The target is the bacterial small ribosomal subunit protein uS8.

Target sequence: MANTNDPISDFLTRIRNAQIAHHSKVVMPGSKMRLGMAQILQRAGYVATAEFRNEGPQGVVELELRYDDADEPMITSLTRVSRPSRRVYVGVSEIPDVLNGLGIAILSTSKGLLTDKEARAAKVGGEVLCEIY

Starting minibinder sequence: SDERIEKMGEKHEKAAKKILKEALKEEGLSSPADLKFGKDVLNHPLGGFENYIEDNYEELEKMSDEELEKVLEEQIELSRRQLKKALELYKKRQ

A model of the two together, with the target as the first chain:
Amino acid sequence: MANTNDPISDFLTRIRNAQIAHHSKVVMPGSKMRLGMAQILQRAGYVATAEFRNEGPQGVVELELRYDDADEPMITSLTRVSRPSRRVYVGVSEIPDVLNGLGIAILSTSKGLLTDKEARAAKVGGEVLCEIY
Amino acid sequence: SDERIEKMGEKHEKAAKKILKEALKEEGLSSPADLKFGKDVLNHPLGGFENYIEDNYEELEKMSDEELEKVLEEQIELSRRQLKKALELYKKRQ
Repeated sequence: MANTNDPISDFLTRIRNAQIAHHSKVVMPGSKMRLGMAQILQRAGYVATAEFRNEGPQGVVELELRYDDADEPMITSLTRVSRPSRRVYVGVSEIPDVLNGLGIAILSTSKGLLTDKEARAAKVGGEVLCEIY
Repeated sequence: SDERIEKMGEKHEKAAKKILKEALKEEGLSSPADLKFGKDVLNHPLGGFENYIEDNYEELEKMSDEELEKVLEEQIELSRRQLKKALELYKKRQ
């Protein structure tokens, strides 16, 4: 059953399923949250493009998935950290370091959606949404 | 609470730990730093499985024992790919 109570888990699941199916792109209903997370994945190098298109009533977010030289997905792990049932908030000193910097965390902060490295640089904490590698 | 699903969690954790241990040995990774990295990376397949169980609990409850075993096998295989990729990335950075 689709998880309408956790749109972040839904976002991650759509990407995970598209990679399992070896699709080149994933398209999902648009939202500011989904676009923001997709843009983080793009600038972190996990997806090739992250675009919003004015299609349908709320638009769509489209991500172009990346596969490495061995034709394996660039994204190996997508883990939801903070959930509606148990929120996870951290201060600057508690921002996670995913796999000794080999991965990223996405945080919701007072300055918007940021990676762990960006949140440290901006000296803000926030809600840890997910961890990726 | 479904006892079969709790057992799946125990089986998955045991399998993931075994896979990690074997992969570290195969790659020759034995320093204290290597072992710490291995311990840290294990959190991802374990957390991912916990997320999967939470998101799909009602569906899993309705499954036969045979269907649950197939799901467990698929999740263990996913964890193996995740652990091996993490070690690959770790070695490339060194």

All structures and binding effects described here are computed predictions, not experimental measurements.

## Step 1: L83I

Binder Leu83, in helix 3, only grazes target Tyr133. Changing it to isoleucine greatly helps predicted binding, and L83I is carried forward.

Ile83 makes equally slight contact, while binder Asp55 gains a salt bridge to target Arg80. The local contacts do not explain so large a gain.

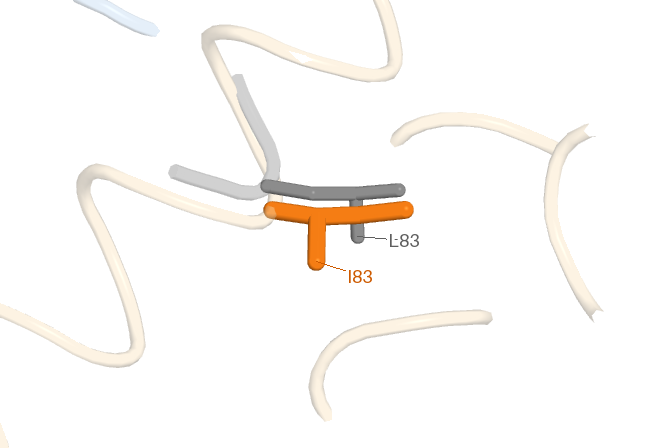
L83I, with the old side chain gray and the new one orange; target residues, blue in the close-ups, are too distant to be drawn here. Here and below, any dashes link polar atoms that lie close in one sampled model; some don't hold up in repeat predictions, and the text doesn't count them.

## Step 2: L89F

Binder Leu89, in helix 3, rests against target Leu102. The predicted call on L89F: far worse than the best design so far.

Phe89 still meets Leu102, but binder Arg93 loses its hydrogen bond to the backbone of target Asn100. The larger, rigid ring may fit poorly against this loop.

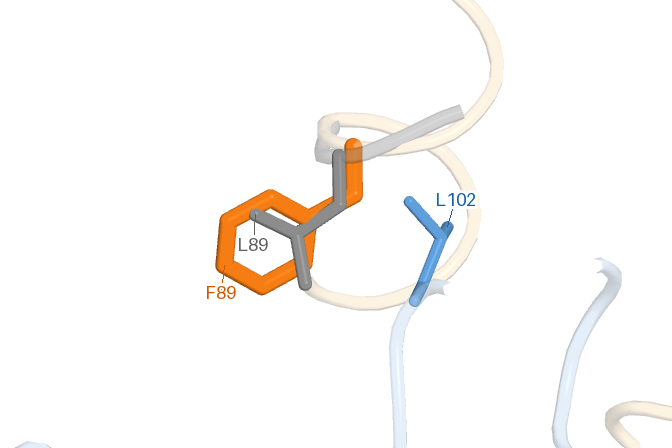
L89F beside target Leu102.

## Step 3: H44N

Binder His44, in helix 2, lies against target Leu99, Glu131 and Tyr133. With H44N, the binder is predicted to hold the target less firmly.

Asn44 keeps Tyr133 and hydrogen-bonds to target Thr79, but gives up Leu99 and Glu131. Elsewhere, binder Asn51 and Glu54 gain contacts with target Arg83 and Ser85, respectively. These additions apparently cannot replace the broad surface of a ring.

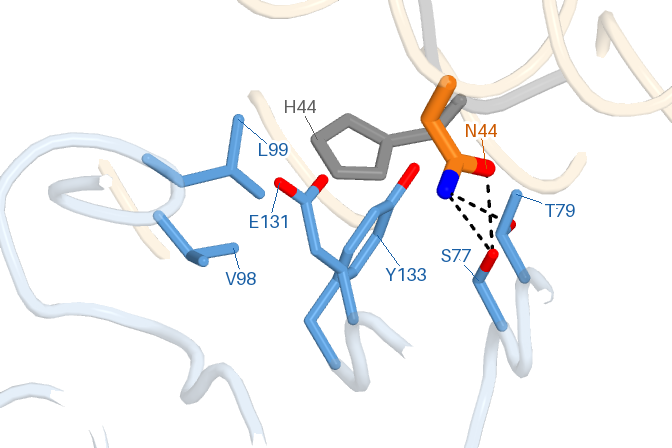
H44N with target Thr79, Leu99, Glu131 and Tyr133.

## Step 4: N51E

Binder Asn51, in helix 2, hydrogen-bonds to target Arg83 and the backbone of target Arg80. With N51E, the modelled complex seems far more loosely bound.

The variant has no reliable placement on the target, so its contacts cannot be read. An acid looks attractive beside arginines, but glutamate is longer and lacks the amide's hydrogen-bond donor, and either difference could matter.

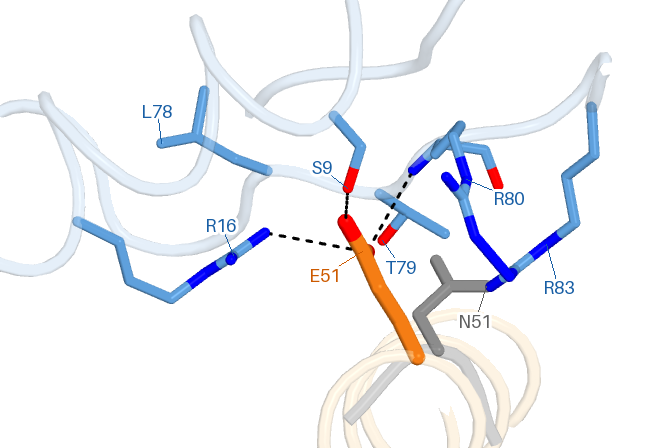
N51E near target Thr79, Arg80 and Arg83.

## Step 5: R93A

Binder Arg93, in helix 3, contacts target Leu102 and hydrogen-bonds to the backbone of target Asn100. The predicted outcome of R93A for target engagement is an improvement, and it joins L83I in the best design so far.

Ala93 loses the hydrogen bond and only brushes Leu102, so contacts do not account for the gain. Alanine may help by supporting the helix with no long, flexible side chain to immobilize.

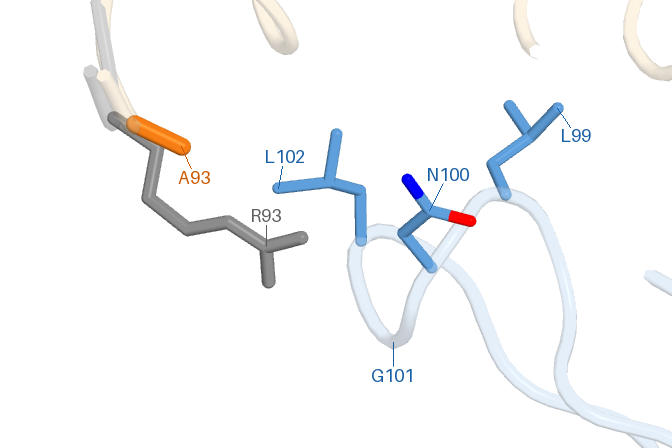
R93A beside the target loop from Leu99 to Leu102.

## Step 6: G47P

Binder Gly47, in helix 2, makes marginal contact with target Thr79. G47P is predicted to be strongly unfavorable for binding.

No dependable bound arrangement emerges. Proline lacks the backbone amide hydrogen that a helix uses, so it probably distorts the stretch between binder His44 and Asn51.

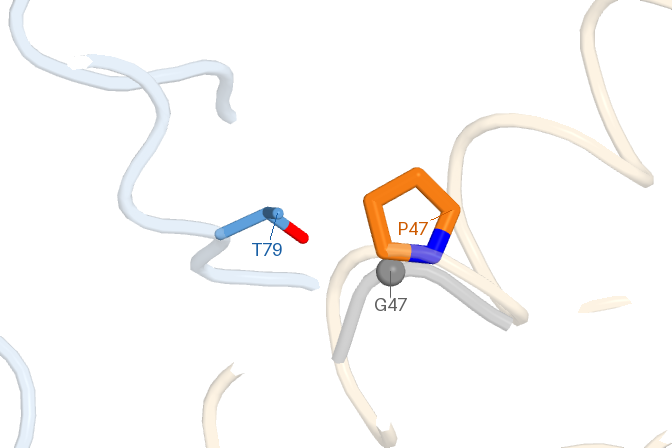
G47P beside target Thr79.

## Step 7: N43R

Consider N43R, in helix 2, where binder Asn43 has no consistent contact with the target. The substitution helps predicted binding and is kept alongside L83I/R93A.

Arg43 forms a salt bridge with target Glu131 and a hydrogen bond to the backbone of target Asp97. Its reach and positive charge likely explain the benefit. Nearby packing also shifts: target Leu99 trades binder His44 for Ala86, and target Leu102 trades binder Phe37 for Ala93.

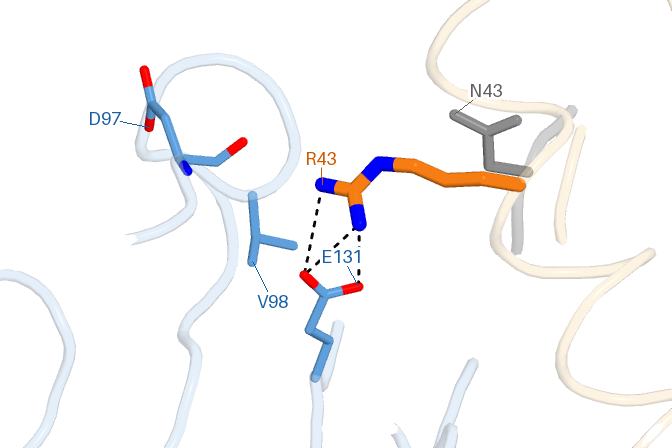
N43R with target Asp97, Val98 and Glu131.

## Step 8: N51A

Binder Asn51 now lies against target Arg83, still hydrogen-bonding to it and to the target's Arg80 backbone. For N51A, the computed call is much worse.

Ala51 hardly reaches either arginine, and the hydrogen bonds disappear. Target Leu102 also regains binder Phe37 and loses Ala93. The likeliest cause of the drop is that a methyl group cannot supply the amide's polar interactions.

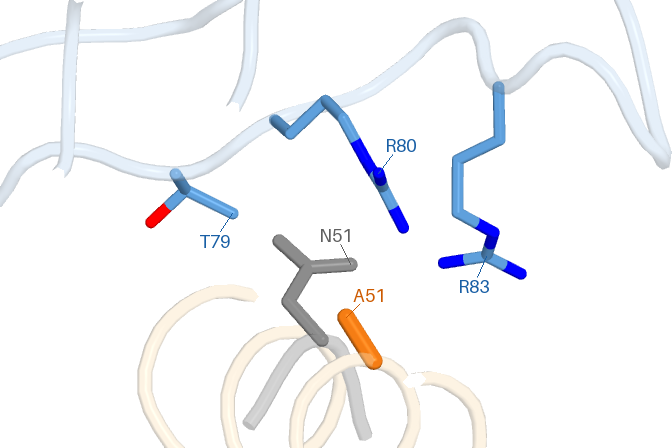
N51A with target Thr79, Arg80 and Arg83.

## Step 9: Q82V

Binder Gln82, in helix 3, sits against target Ser77, and its backbone hydrogen-bonds to target Tyr133. With Q82V, the binder is expected to hold the target far less firmly.

Val82 retains these interactions and adds packing against Tyr133, while binder Glu54 loses its hydrogen bond to target Ser85. The contacts hardly explain the size of the loss. Valine, nonpolar and branched close to the backbone, may suit neither the helix nor the polar strand opposite.

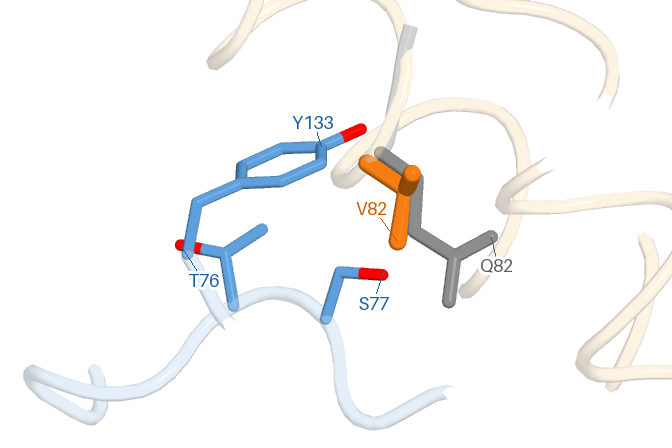
Q82V with target Thr76, Ser77 and Tyr133.

## Step 10: A86Y

Binder Ala86, in helix 3, nestles against target Leu99 and Tyr133. With A86Y, the predicted complex seems much more loosely bound.

The binder's position becomes uncertain. A space that suits a methyl group probably cannot take a tyrosine ring without forcing the partners apart.

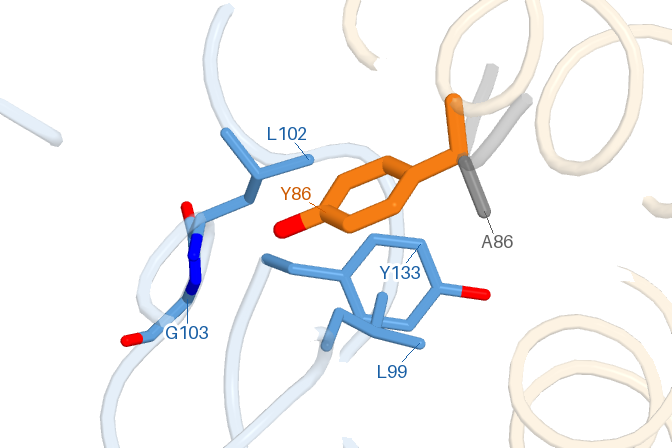
A86Y with target Leu99, Leu102, Gly103 and Tyr133.

## Step 11: Q82G

Q82G removes the side chain with which binder Gln82 meets target Ser77. The computed outcome for engagement is a loss.

Gly82 keeps its backbone hydrogen bond to target Tyr133 but loses Ser77, and binder Asn51 lets go of target Arg83. Lost packing and a more flexible helix are plausible causes. Valine fares worse still, suggesting that an ill-fitting side chain costs more here than none.

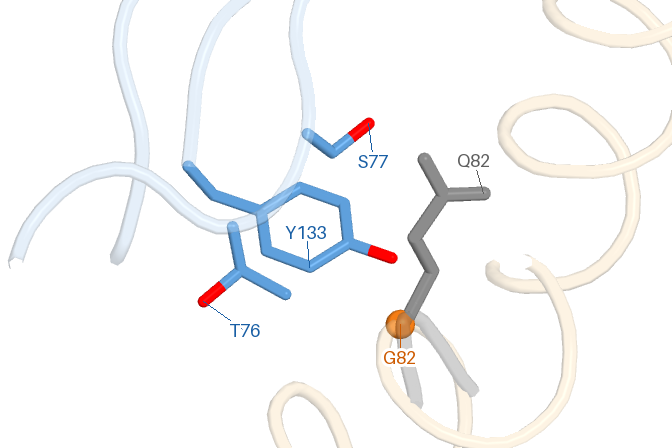
Q82G with target Thr76, Ser77 and Tyr133.

## Step 12: H44Y

In the best design so far, binder His44 contacts target Glu131 and Tyr133. H44Y is predicted to be roughly neutral for binding, so histidine stays.

Tyr44 keeps these partners and adds target Val98 and Leu99, while binder Lys85 reaches Tyr133. However, binder Asn51 loses its packing with target Arg83, and binder Glu54 its hydrogen bond to target Ser85. Gains and losses may cancel, with either ring covering this patch better than asparagine.

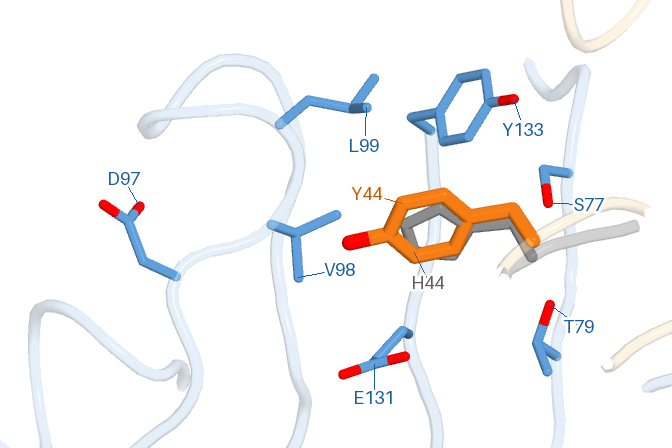
H44Y with target Val98, Leu99, Glu131 and Tyr133.

## Step 13: F37L

Consider F37L, in helix 2, where binder Phe37 lies across target Leu99 and Asn100. The substitution badly hurts predicted binding.

Leu37 keeps only Leu99. Binder Asp40 gains a hydrogen bond to that residue's backbone, while binder Glu54 loses its bond to target Ser85. Hydrophobicity alone seems insufficient, and the wide aromatic face probably covers the loop better.

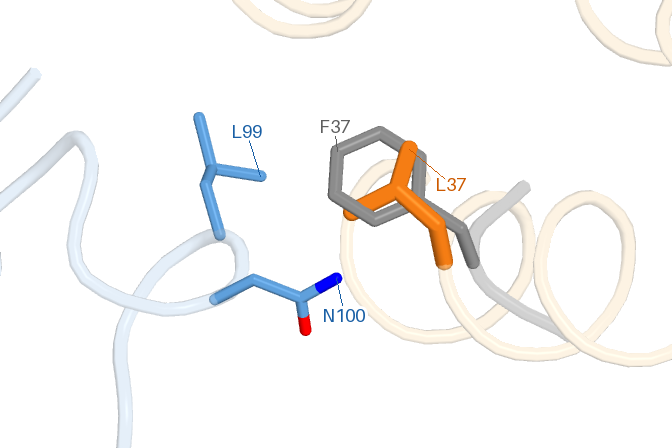
F37L beside target Leu99 and Asn100.

## Step 14: N51R

N51R puts a long, positive side chain in place of binder Asn51, which hydrogen-bonds to the target's Arg83 and Arg80 backbone. The predicted call: far worse.

Arg51 preserves the backbone bond but lies against Arg83 without hydrogen-bonding to it, bringing like charges together. Binder Glu54 also loses its packing with Arg83 and its bond to target Ser85. Repulsion likely contributes, although the glutamate and alanine results suggest a more specific need for a short, neutral amide.

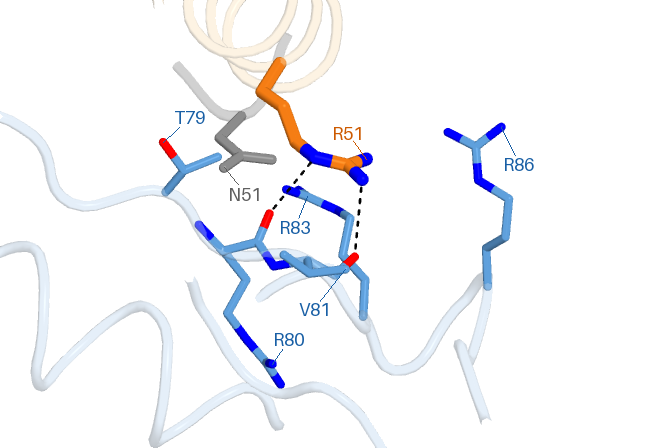
N51R with target Arg80, Arg83 and Arg86.

## Step 15: D55A

Binder Asp55, in helix 2, forms a salt bridge with target Arg83. With D55A, the modelled binder holds the target less firmly.

Ala55 merely skims target Met1. Binder Glu50 picks up a salt bridge to Arg83, but binder Asn51 loses its contacts with that arginine, and binder Glu54 its bond to target Ser85. Asp55 may help position Arg83 for the surrounding polar network.

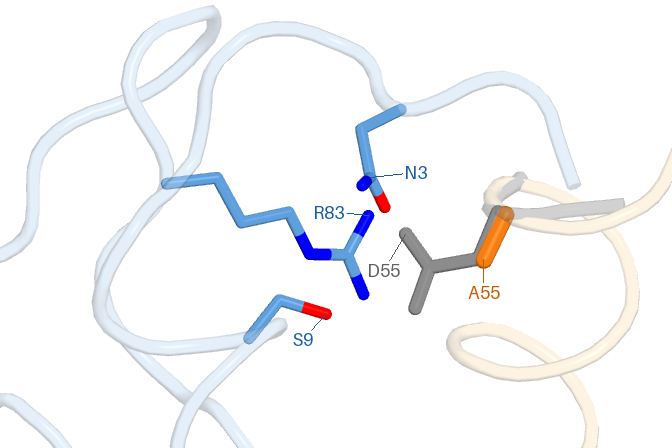
D55A with target Asn3, Ser9 and Arg83.

## Step 16: G48V

Binder Gly48, in helix 2, is only just in contact with target Thr79. With G48V, the computed complex seems more loosely bound.

Val48 makes only glancing contact with target Ser77, Leu78 and Thr79, and binder Asn51 loses its packing with target Arg83. The added bulk may hinder the helix's close approach to the strand.

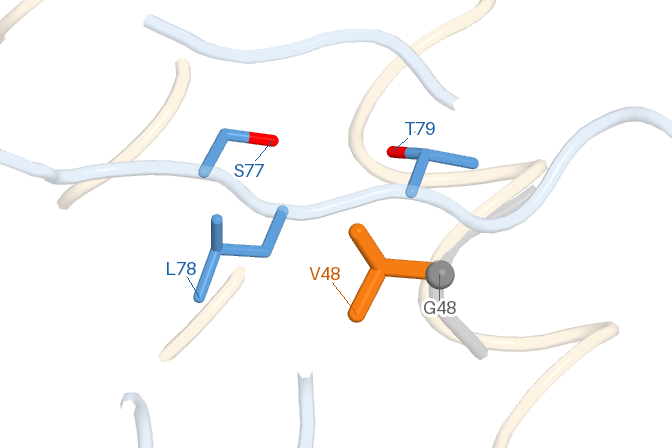
G48V with target Ser77, Leu78 and Thr79.

## The resulting design

The best design overall carries N43R/L83I/R93A. It is predicted to bind far better than the start, and its interface is modelled with confidence.

Final sequence: SDERIEKMGEKHEKAAKKILKEALKEEGLSSPADLKFGKDVLRHPLGGFENYIEDNYEELEKMSDEELEKVLEEQIELSRRQIKKALELYKKAQ

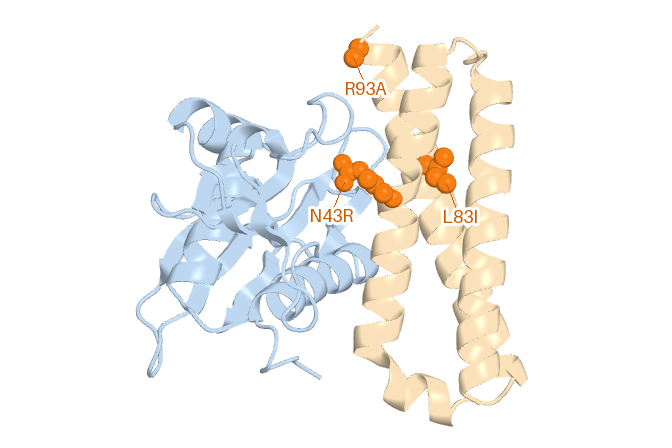
The final complex, with the target pale blue, the binder pale orange and the N43R/L83I/R93A side chains as orange spheres.

## What uS8 wants from a binder

Around target Arg80, Arg83 and Ser85, the predictions favor a precise polar network. Binder Asn51 supplies a short, neutral amide, supported by the acidic Asp55. Binder Glu54 also makes contacts there, though it is never varied.

Around target Leu99, Leu102 and Tyr133, they favor closely matched sizes on the binder: aromatic Phe37, a histidine or tyrosine ring at 44, leucine at 89 and small alanines at 86 and 93. They also favor a long, positive Arg43 reaching target Glu131, polar Gln82 against target Ser77, and isoleucine over leucine at binder position 83, despite its minimal contact.

The predictions disfavor proline at binder position 47, added bulk at 48, 86 or 89, valine or glycine at 82, and a charged or shortened side chain at 51. Extra contacts alone do not ensure better predicted binding, particularly when the network around target Arg83 is disturbed.